# A nanobody against ribosomal RNA small subunit methyltransferase G

The surface covered by this nanobody combined exposed strands, a short helical stretch and the loops around them. It belonged to ribosomal RNA small subunit methyltransferase G from Actinomycetota.

Target sequence: MAVSHSAALSCCRPPDTVSRETALLPSAAFHVKRDPLQQFLDVITDASQRLVADKSPAALAGHVTDARNSLPLLVGETGPLIDVGTGAGFPGVPLLLDRPELSGVLLDSRARRCEHLQEVVDRCDLHDRVEVVNLRVEEYAHGAGREAFGIAVARALAPPPVAIEFCLPLLRRGGVFVIHAGAVDADQLEQAAQALAGTVEQIVPVAGFSQRSQVVIRKQGPTPAQYPRRANAIAREPLVRPAD

Starting nanobody: EVQLQASGGGFVQPGGSLRLSCAASGYTSGINSLGWFRQAPGKEREFVSAIGIRGDDRTYYADSVKGRFTISRDNSKNTVYLQMNSLRAEDTATYYCAPGPFVGGRYYGGNEAYWGQGTQVTVSS

The two are predicted to dock like this:
């Protein structure tokens, strides 16, 4: 029992009210989901590759909450934002969705992760302000990404001193790096930050977790030309001295 | 350090065509895309077109040039081309080549060192 509700105004030869019930897709097919966050999570759930260990709604909600813990730390900060080693899109995608005035880059060195991220960008209607970059961070920081960003974020990229070396070269003076970290050694963080022309501005405990912190590092000056070094050089000669 | 050289500008009548070139040299492994901005006297710079240069050759166009301009690449020469057809007086500007990212149609401040002198396009009857 199809009822044509064609809005074909003025039309055709016959002058009568030919109401053609087009067998159009249901209105749900024209009504693209208007919740970009849910579209992001759906892309993760539907992906054939394993992007997260646990795709359950509760686990994904946890990742979103974890990403959003950075929002108070980003008040007043200007973009563009880069998420370094973003993987499935955390923490960058929730942050970019919650700050629609920001442009951003989702950086991952793995091509299949970048294919996923491109689908996220397309499905969430982010393509006019978010770009996916498939490069290693040290290559990008010696190239187009050098000192180009106001905000850098990373989760599970590397131990914090190494993450500092990778991410601070991406920041312009006055930019901020927010890292999600476990237990932190404030002196080690400050040593690494100072080598990269920055300083630790805040260490904020994550509510409900005794061994998780968010660390805010402010870029204060130009990046010394040698940084970031290649990963094997960092491993051999870390910026942070051994504890006494 | 990446060096970008834009060339191929000139004088053309309305409806005419020009082809711009952007040649990249130096440290090119740190860039993922190349593109074009333009600036007319007394106006802000505006995005024109961009193309990926790493595997994926995804292209982007400003609405004002869609259907008239075509961007392409030749990775063996590290060069990106902008074929400009059906040129109009409002296309008159200095055209600059720049590396990505191009999101939001804006040049990010840290990239300005790459822009160089640009190449002049003048469309006049």
């Amino acid at each position: 029992m199809a009822v044509s509700h064609s809005a074909a105004l003025s039309c055709c030869r016959p002058p009568d009210t030919v109401s053609r019930e087009t067998a159009l897709l249901p209105s749900a097919a024209f009504h693209v989901k208007r919740d970009p966050l849910q579209q992001f999570l759906d892309v993760i759930t539907d992906a054939s590759q394993r992007l997260v260990a646990d795709k359950s709604p509760a686990a994904l909600a946890g990742h979103v909450t974890d990403a959003r813990n950075s929002l108070p730390l980003l008040v007043g900060e200007t973009g563009p934002l880069i998420d370094v080693g973003t993987g499935a899109g955390f923490p960058g995608v929730p942050l970019l969705l919650d700050r629609p005035e920001l442009s951003g880059v989702l950086l991952d060195s793995r091509a299949r992760r970048c294919e996923h991220l491109q689908e996220v960008v397309d499905r969430c209607d982010l393509h006019d302000r978010v770009e996916v970059v498939n490069l290693r961070v040290e290559e990008y920081a010696h190239g187009a990404g050098r000192e180009a960003f106001g905000i850098a974020v990373a989760r599970a990229l590397a131990p914090p001193p190494v993450a500092i070396e990778f991410c601070l070269p991406l920041l312009r003076r006055g930019g901020v790096f927010v890292i999600h970290a476990g237990a932190v050694d404030a002196d080690q963080l400050e040593q690494a930050a100072q080598a990269l022309a920055g300083t630790v501005e805040q260490i904020v405990p994550v509510a409900g977790f005794s061994q998780r912190s968010q660390v805010v590092i402010r870029k204060q000056g130009p990046t010394p030309a040698q940084y970031p070094r290649r990963a094997n050089a960092i491993a051999r000669e870390p910026l942070v001295r051994p504890a006494d | 350090e990446v060096q970008l050289q834009a060339s191929g500008g000139g004088f053309v009548q309305p409806g005419g065509s020009l082809r711009l070139s952007c040649a990249a040299s130096g440290y090119t492994s740190g860039i993922n895309s190349l593109g074009w901005f333009r600036q007319a006297p007394g106006k802000e710079r505006e995005f024109v077109s961009a193309i990926g240069i790493r595997g994926d050759d995804r292209t982007y166009y400003a609405d004002s040039v869609k259907g008239r301009f075509t961007i392409s690449r030749d990775n063996s020469k590290n060069t990106v081309y902008l074929q400009m057809n059906s040129l109009r007086a409002e296309d008159t500007a200095t055209y600059y080549c720049a590396p990505g990212p191009f999101v939001g149609g804006r040049y990010y401040g840290g990239n300005e060192a790459y822009w160089g002198q640009g190449t002049q396009v003048t469309v006049s009857s």

Every structure and outcome here was computed, and none was measured. Numbering runs sequentially along each chain and follows no antibody scheme.

At the start, the binder's CDR1 loop met target Val133, His142 and Ala144, CDR2 reached target Gln118 and Asp122, and CDR3 spread over target Pro80, Glu131, Ala144 and their neighbours. All mutations were made in the binder, each time on the best version so far, called the working design.

## Round 1

With tyrosine in place of Phe102, the modelled complex seemed more loosely bound. This CDR3 residue had hydrogen-bonded to target Glu131 through its backbone. Tyrosine added only a hydroxyl, but the variant could not be placed reliably, leaving the cause unclear.

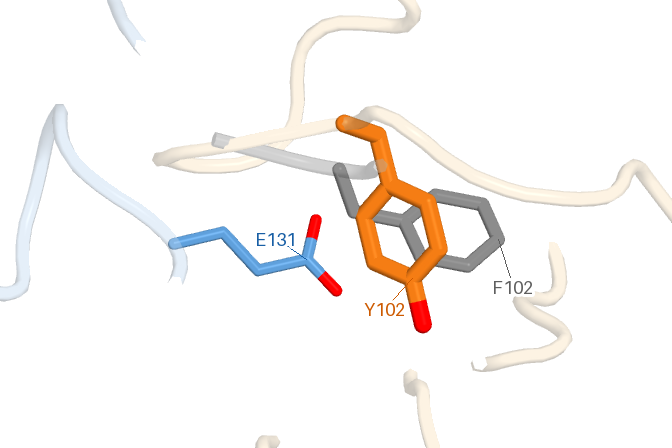
Tyrosine in place of Phe102 near target Glu131, with the old side chain gray, the new one orange and target residues blue. These views use one predicted model apiece and draw its polar contacts as dashes; the text goes by what most predictions agree on, which may be fewer bonds.

## Round 2

With asparagine in place of Val103, the binder was predicted to bind worse. Valine had rested against target Arg129, Val130 and Glu131, and the variant found no dependable pose. A polar amide may have suited that snug position less well than a hydrocarbon.

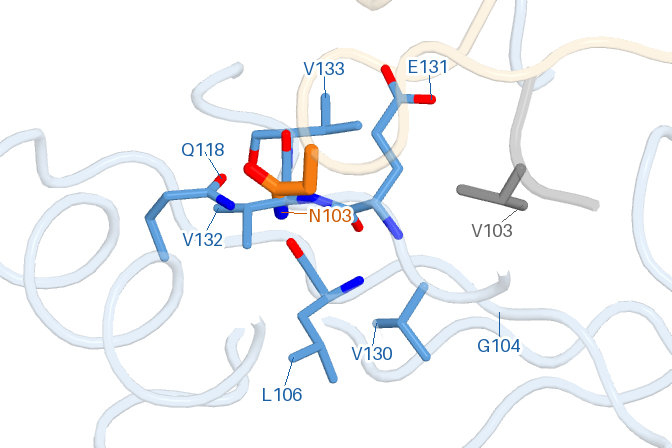
Asparagine in place of Val103, overlaid on the earlier pose near target Val130 and Glu131.

## Round 3

Asparagine in place of Gly52 outperformed the working design in predicted binding. Glycine had made no lasting contact from this CDR2 position, whereas asparagine grazed target Glu131. Binder Ser33 also gained a hydrogen bond to that glutamate, so the benefit may have been partly indirect. The mutation was kept.

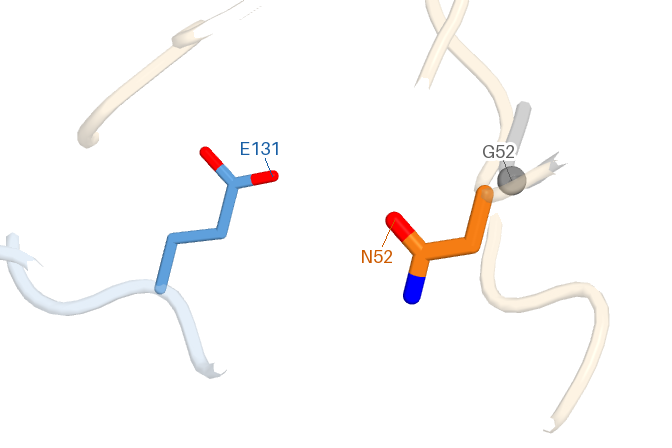
Asparagine in place of Gly52, with target Glu131.

## Round 4

With glutamate in place of Tyr108, the predicted grip tightened. The CDR3 tyrosine had leaned on target Pro80, while glutamate only brushed target Gly79, Pro80 and Ser103. That lighter contact hardly explained the gain, though a new hydrogen bond from binder Tyr27 to the backbone of target Glu139 may have contributed. Glu108 was carried forward.

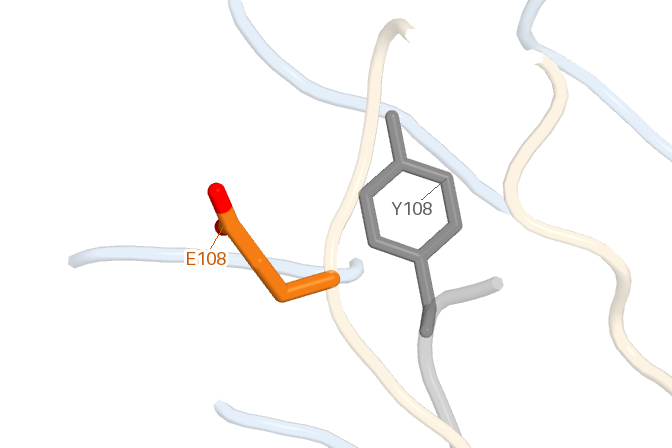
Glutamate in place of Tyr108, with the old binder overlaid on the new pose.

## Round 5

Asparagine in place of Gly30, lysine in place of Phe102 and aspartate in place of Asn111 were expected to compromise binding severely. Binder Gly30 had shared a backbone hydrogen bond with target Ala144, Phe102 had bonded to target Glu131, and Asn111 had skimmed target Arg146. No trustworthy pose emerged, and no single mutation could be blamed.

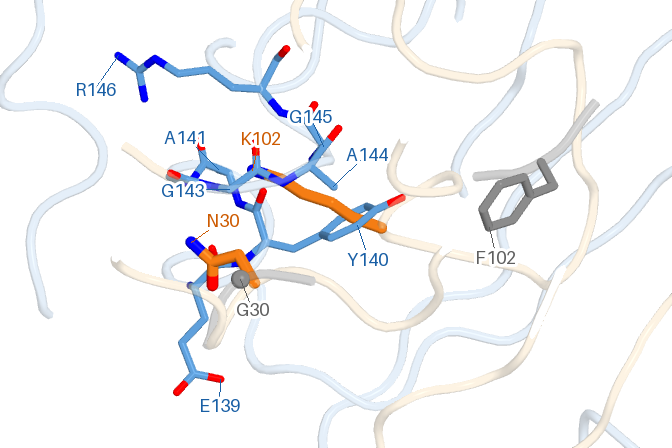
Asparagine in place of Gly30 and lysine in place of Phe102, overlaid on the earlier pose with target Glu139 through Arg146.

## Round 6

With phenylalanine in place of Tyr107, computed binding deteriorated sharply against the working design. This CDR3 tyrosine had only lightly touched target Pro80 and Ser103, yet removing its hydroxyl left the binder's placement uncertain. Such faint contacts did not explain so large a loss.

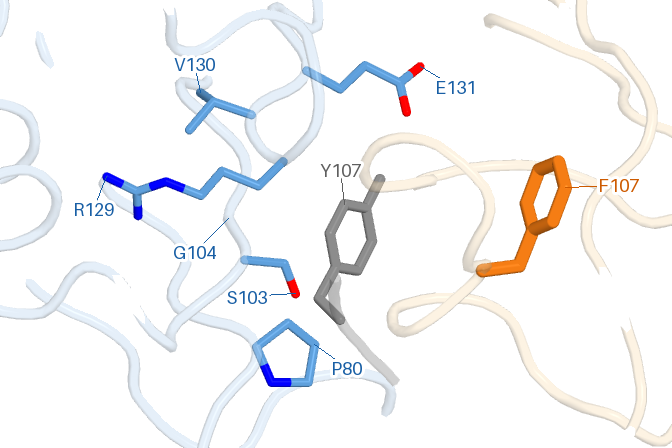
Phenylalanine in place of Tyr107, overlaid on the earlier pose near target Pro80 and Ser103.

## Round 7

With valine in place of Ser33, phenylalanine in place of Tyr107 and tyrosine in place of Glu108, the modelled complex seemed far more tightly bound. In CDR1, position 33 traded its hydrogen bond to target Glu131 for a light touch on target Ala144. Binder Phe107 held no steady contact, and the restored Tyr108 lay against target Pro80.

The pose shifted. Binder Arg58 formed a salt bridge with target Glu131, binder Pro99 met target Gly143, and binder Asn32 moved from target Val133 to Leu135. Binder Tyr27 lost its hydrogen bond to target Glu139 and its packing against target Gly143.

All three mutations were kept. Phe107 had hurt alone and Tyr108 had earlier lost to glutamate, so Val33 or the combination may have been responsible, but valine was never tested separately.

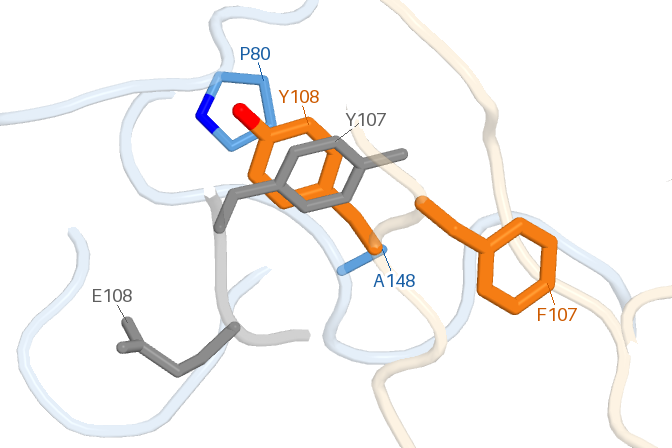
Tyrosine in place of Glu108 and phenylalanine in place of Tyr107, with the old binder overlaid on the new pose beside target Pro80 and Ala148.

## Round 8

With valine in place of Arg54, the binder was predicted to bind much worse. The long CDR2 arginine had lain against target Leu135, a contact that valine did not maintain. The pose shifted, and although binder Val103 gained packing against target Arg129 and Val130, binder Arg58 lost its salt bridge to target Glu131.

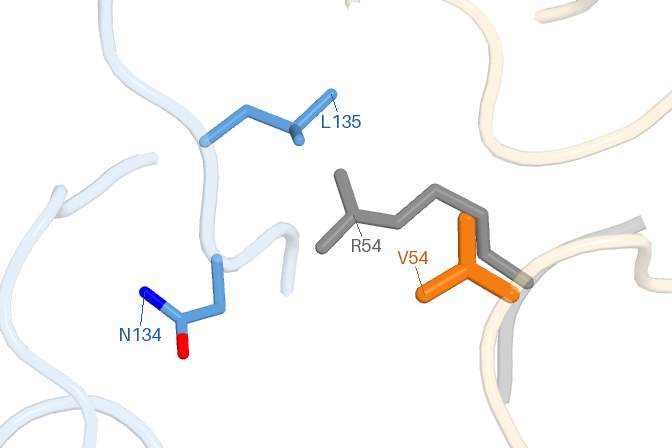
Valine in place of Arg54, with target Asn134 and Leu135.

## Round 9

The set of histidine in place of Pro99, isoleucine in place of Phe102 and proline in place of Tyr108 greatly underperformed the working design in predicted binding. The original residues had, respectively, covered target Gly143 and Ala144, grazed Glu131 and rested on Pro80. No reliable pose remained, perhaps because the changes together reshaped CDR3.

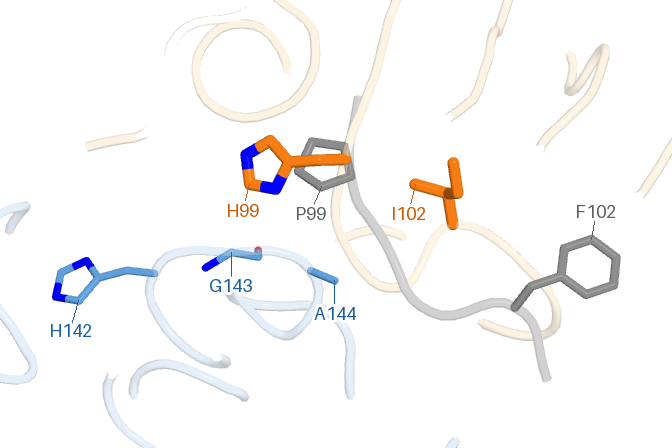
Histidine in place of Pro99 and isoleucine in place of Phe102, overlaid on the earlier pose with target His142, Gly143 and Ala144.

## Round 10

With asparagine in place of Gly104, the predicted grip loosened greatly. Glycine had skimmed target Ser103, Asp128 and Arg129, and the variant had no convincing placement. CDR3 may have needed glycine's small size or backbone freedom here.

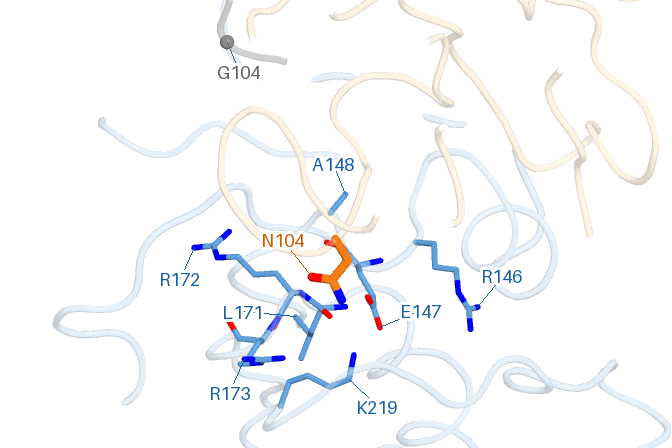
Asparagine in place of Gly104, overlaid on the earlier pose with target residues including Arg146, Glu147 and Ala148.

## Round 11

Tryptophan in place of Arg54 was expected to compromise binding badly. Like valine, it lost the contact with target Leu135. Since both a small and a large hydrophobic residue failed, arginine's flexible reach or charge probably mattered.

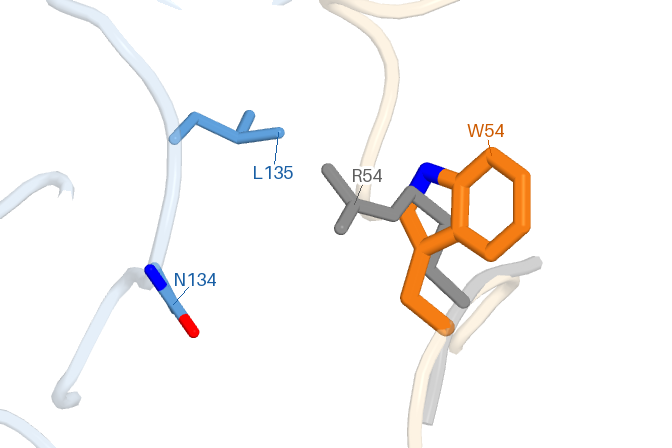
Tryptophan in place of Arg54, with target Asn134 and Leu135.

## Round 12

With asparagine in place of Pro99, methionine in place of Gly100 and isoleucine in place of Tyr108, computed binding deteriorated steeply. The binder adopted a different pose, in which positions 99 and 100 no longer held the target's Gly143–Ala144 stretch. Position 108 left target Pro80 for Ser103 and Arg129, apparently a poor exchange, although the three effects could not be separated.

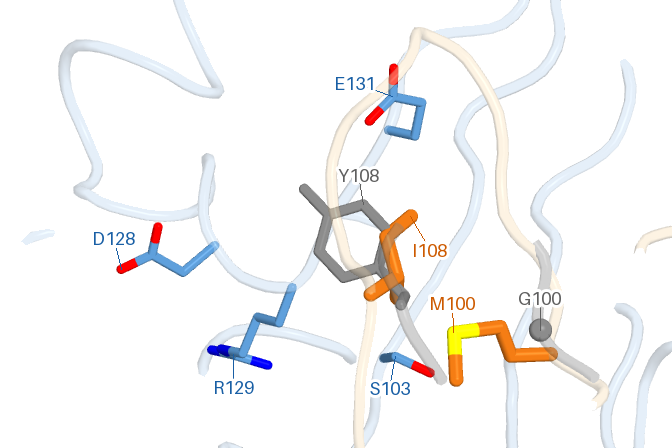
Isoleucine in place of Tyr108 and methionine in place of Gly100, with the old binder overlaid on the new pose near target Ser103 and Arg129.

## Round 13

With serine in place of Pro99, isoleucine in place of Pro101 and threonine in place of Asn111, the modelled complex seemed far more loosely bound. Several contacts nevertheless grew. Isoleucine kept proline's packing against target Ala148 and Phe149 and added Tyr140 and Ala144. Threonine hydrogen-bonded to target Arg146 and Glu147, which asparagine had merely brushed, and binder Tyr114 also bonded to that arginine.

However, serine only grazed target Gly143 and Ala144, binder Asn32 left target Leu135, and target Glu131 lost both its salt bridge with binder Arg58 and its packing with binder Val103. These losses plausibly outweighed the additions.

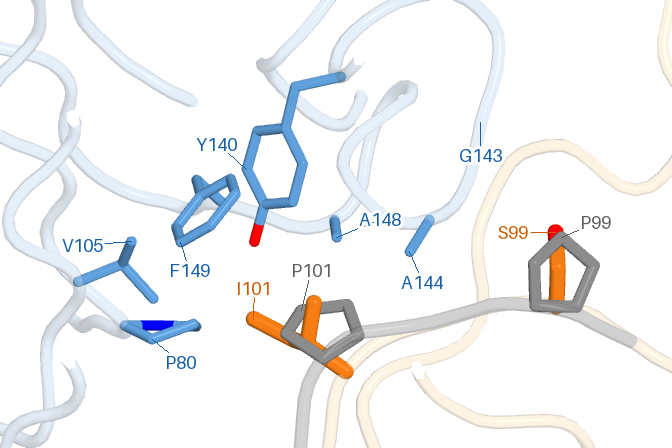
Isoleucine in place of Pro101 and serine in place of Pro99, with target Tyr140, Gly143, Ala144, Ala148 and Phe149.

## Round 14

With proline in place of Gly109, the binder was predicted to bind much better. Glycine had made no stable contact, and proline just reached target Ala7. That touch seemed too small to explain the gain, so proline may instead have stiffened CDR3 in a favorable shape. The mutation was kept.

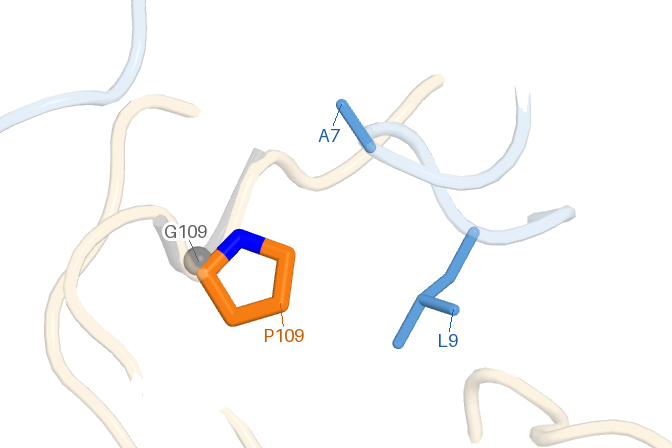
Proline in place of Gly109, with target Ala7 and Leu9.

## Round 15

Glutamine in place of Pro99 fell far short of the working design in predicted binding. Proline had sat against target Gly143 and Ala144, while the variant could not be positioned with confidence. This round isolated a position previously changed only alongside others, and suggested that a compact, rigid ring suited those small target residues.

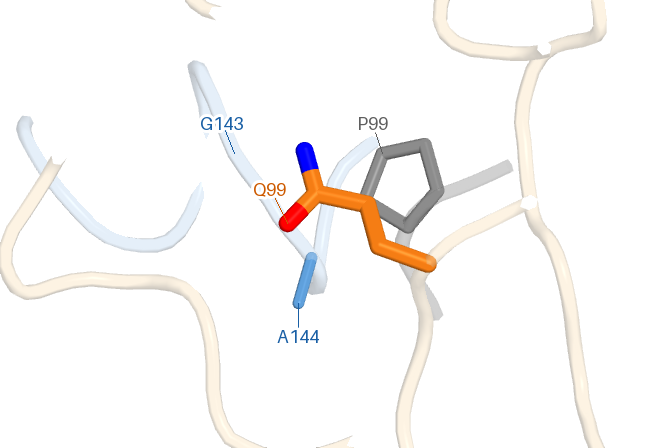
Glutamine in place of Pro99, with target Gly143 and Ala144.

## The final design

The best design came from round 14 and was predicted to bind far better than the start, with a confidently modelled interface. It carried valine in place of Ser33, asparagine in place of Gly52, phenylalanine in place of Tyr107 and proline in place of Gly109.

Final nanobody: EVQLQASGGGFVQPGGSLRLSCAASGYTSGINVLGWFRQAPGKEREFVSAINIRGDDRTYYADSVKGRFTISRDNSKNTVYLQMNSLRAEDTATYYCAPGPFVGGRFYPGNEAYWGQGTQVTVSS

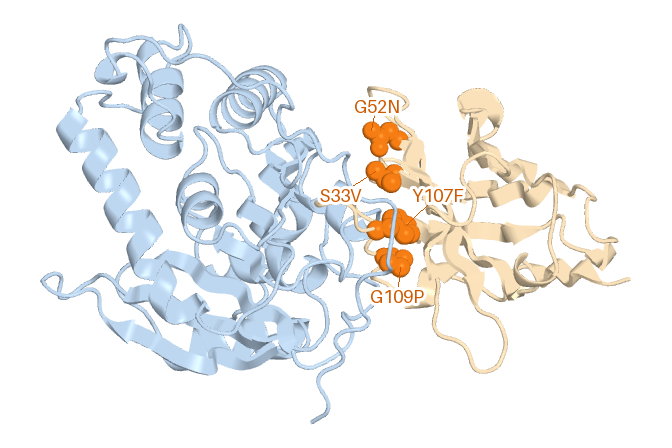
The final complex, with the target pale blue, the binder pale orange and side chains that differ from the start as orange spheres.

## What the predictions favored

The favored binder held the target's His142–Phe149 stretch with compact residues and backbone hydrogen bonds. Binder Pro99 covered target Gly143 and Ala144, and binder Pro101 covered target Ala148 and Phe149. Binder Gly30, Asn111 and Tyr114 bonded to the backbones of target Ala144, Arg146 and His142, respectively.

At target Glu131, the predictions favored a positive partner, binder Arg58, alongside the small hydrophobic Val103. They also preferred arginine at binder position 54, glycine at 104 and proline at 109. Aromatic rings completed the interface, with binder Tyr27 on target Glu139 and His142, framework Phe47 on target Leu9, and binder Tyr108 on target Ala8 and Pro80, although the preference at 108 appeared to depend on context.

The predictions argued against replacing binder Pro99, putting asparagine at 103 or 104, adding a hydroxyl to Phe102, or exchanging Arg54 for a hydrophobic residue. Variants that gained contacts elsewhere while losing the salt bridge to target Glu131 were also disfavored.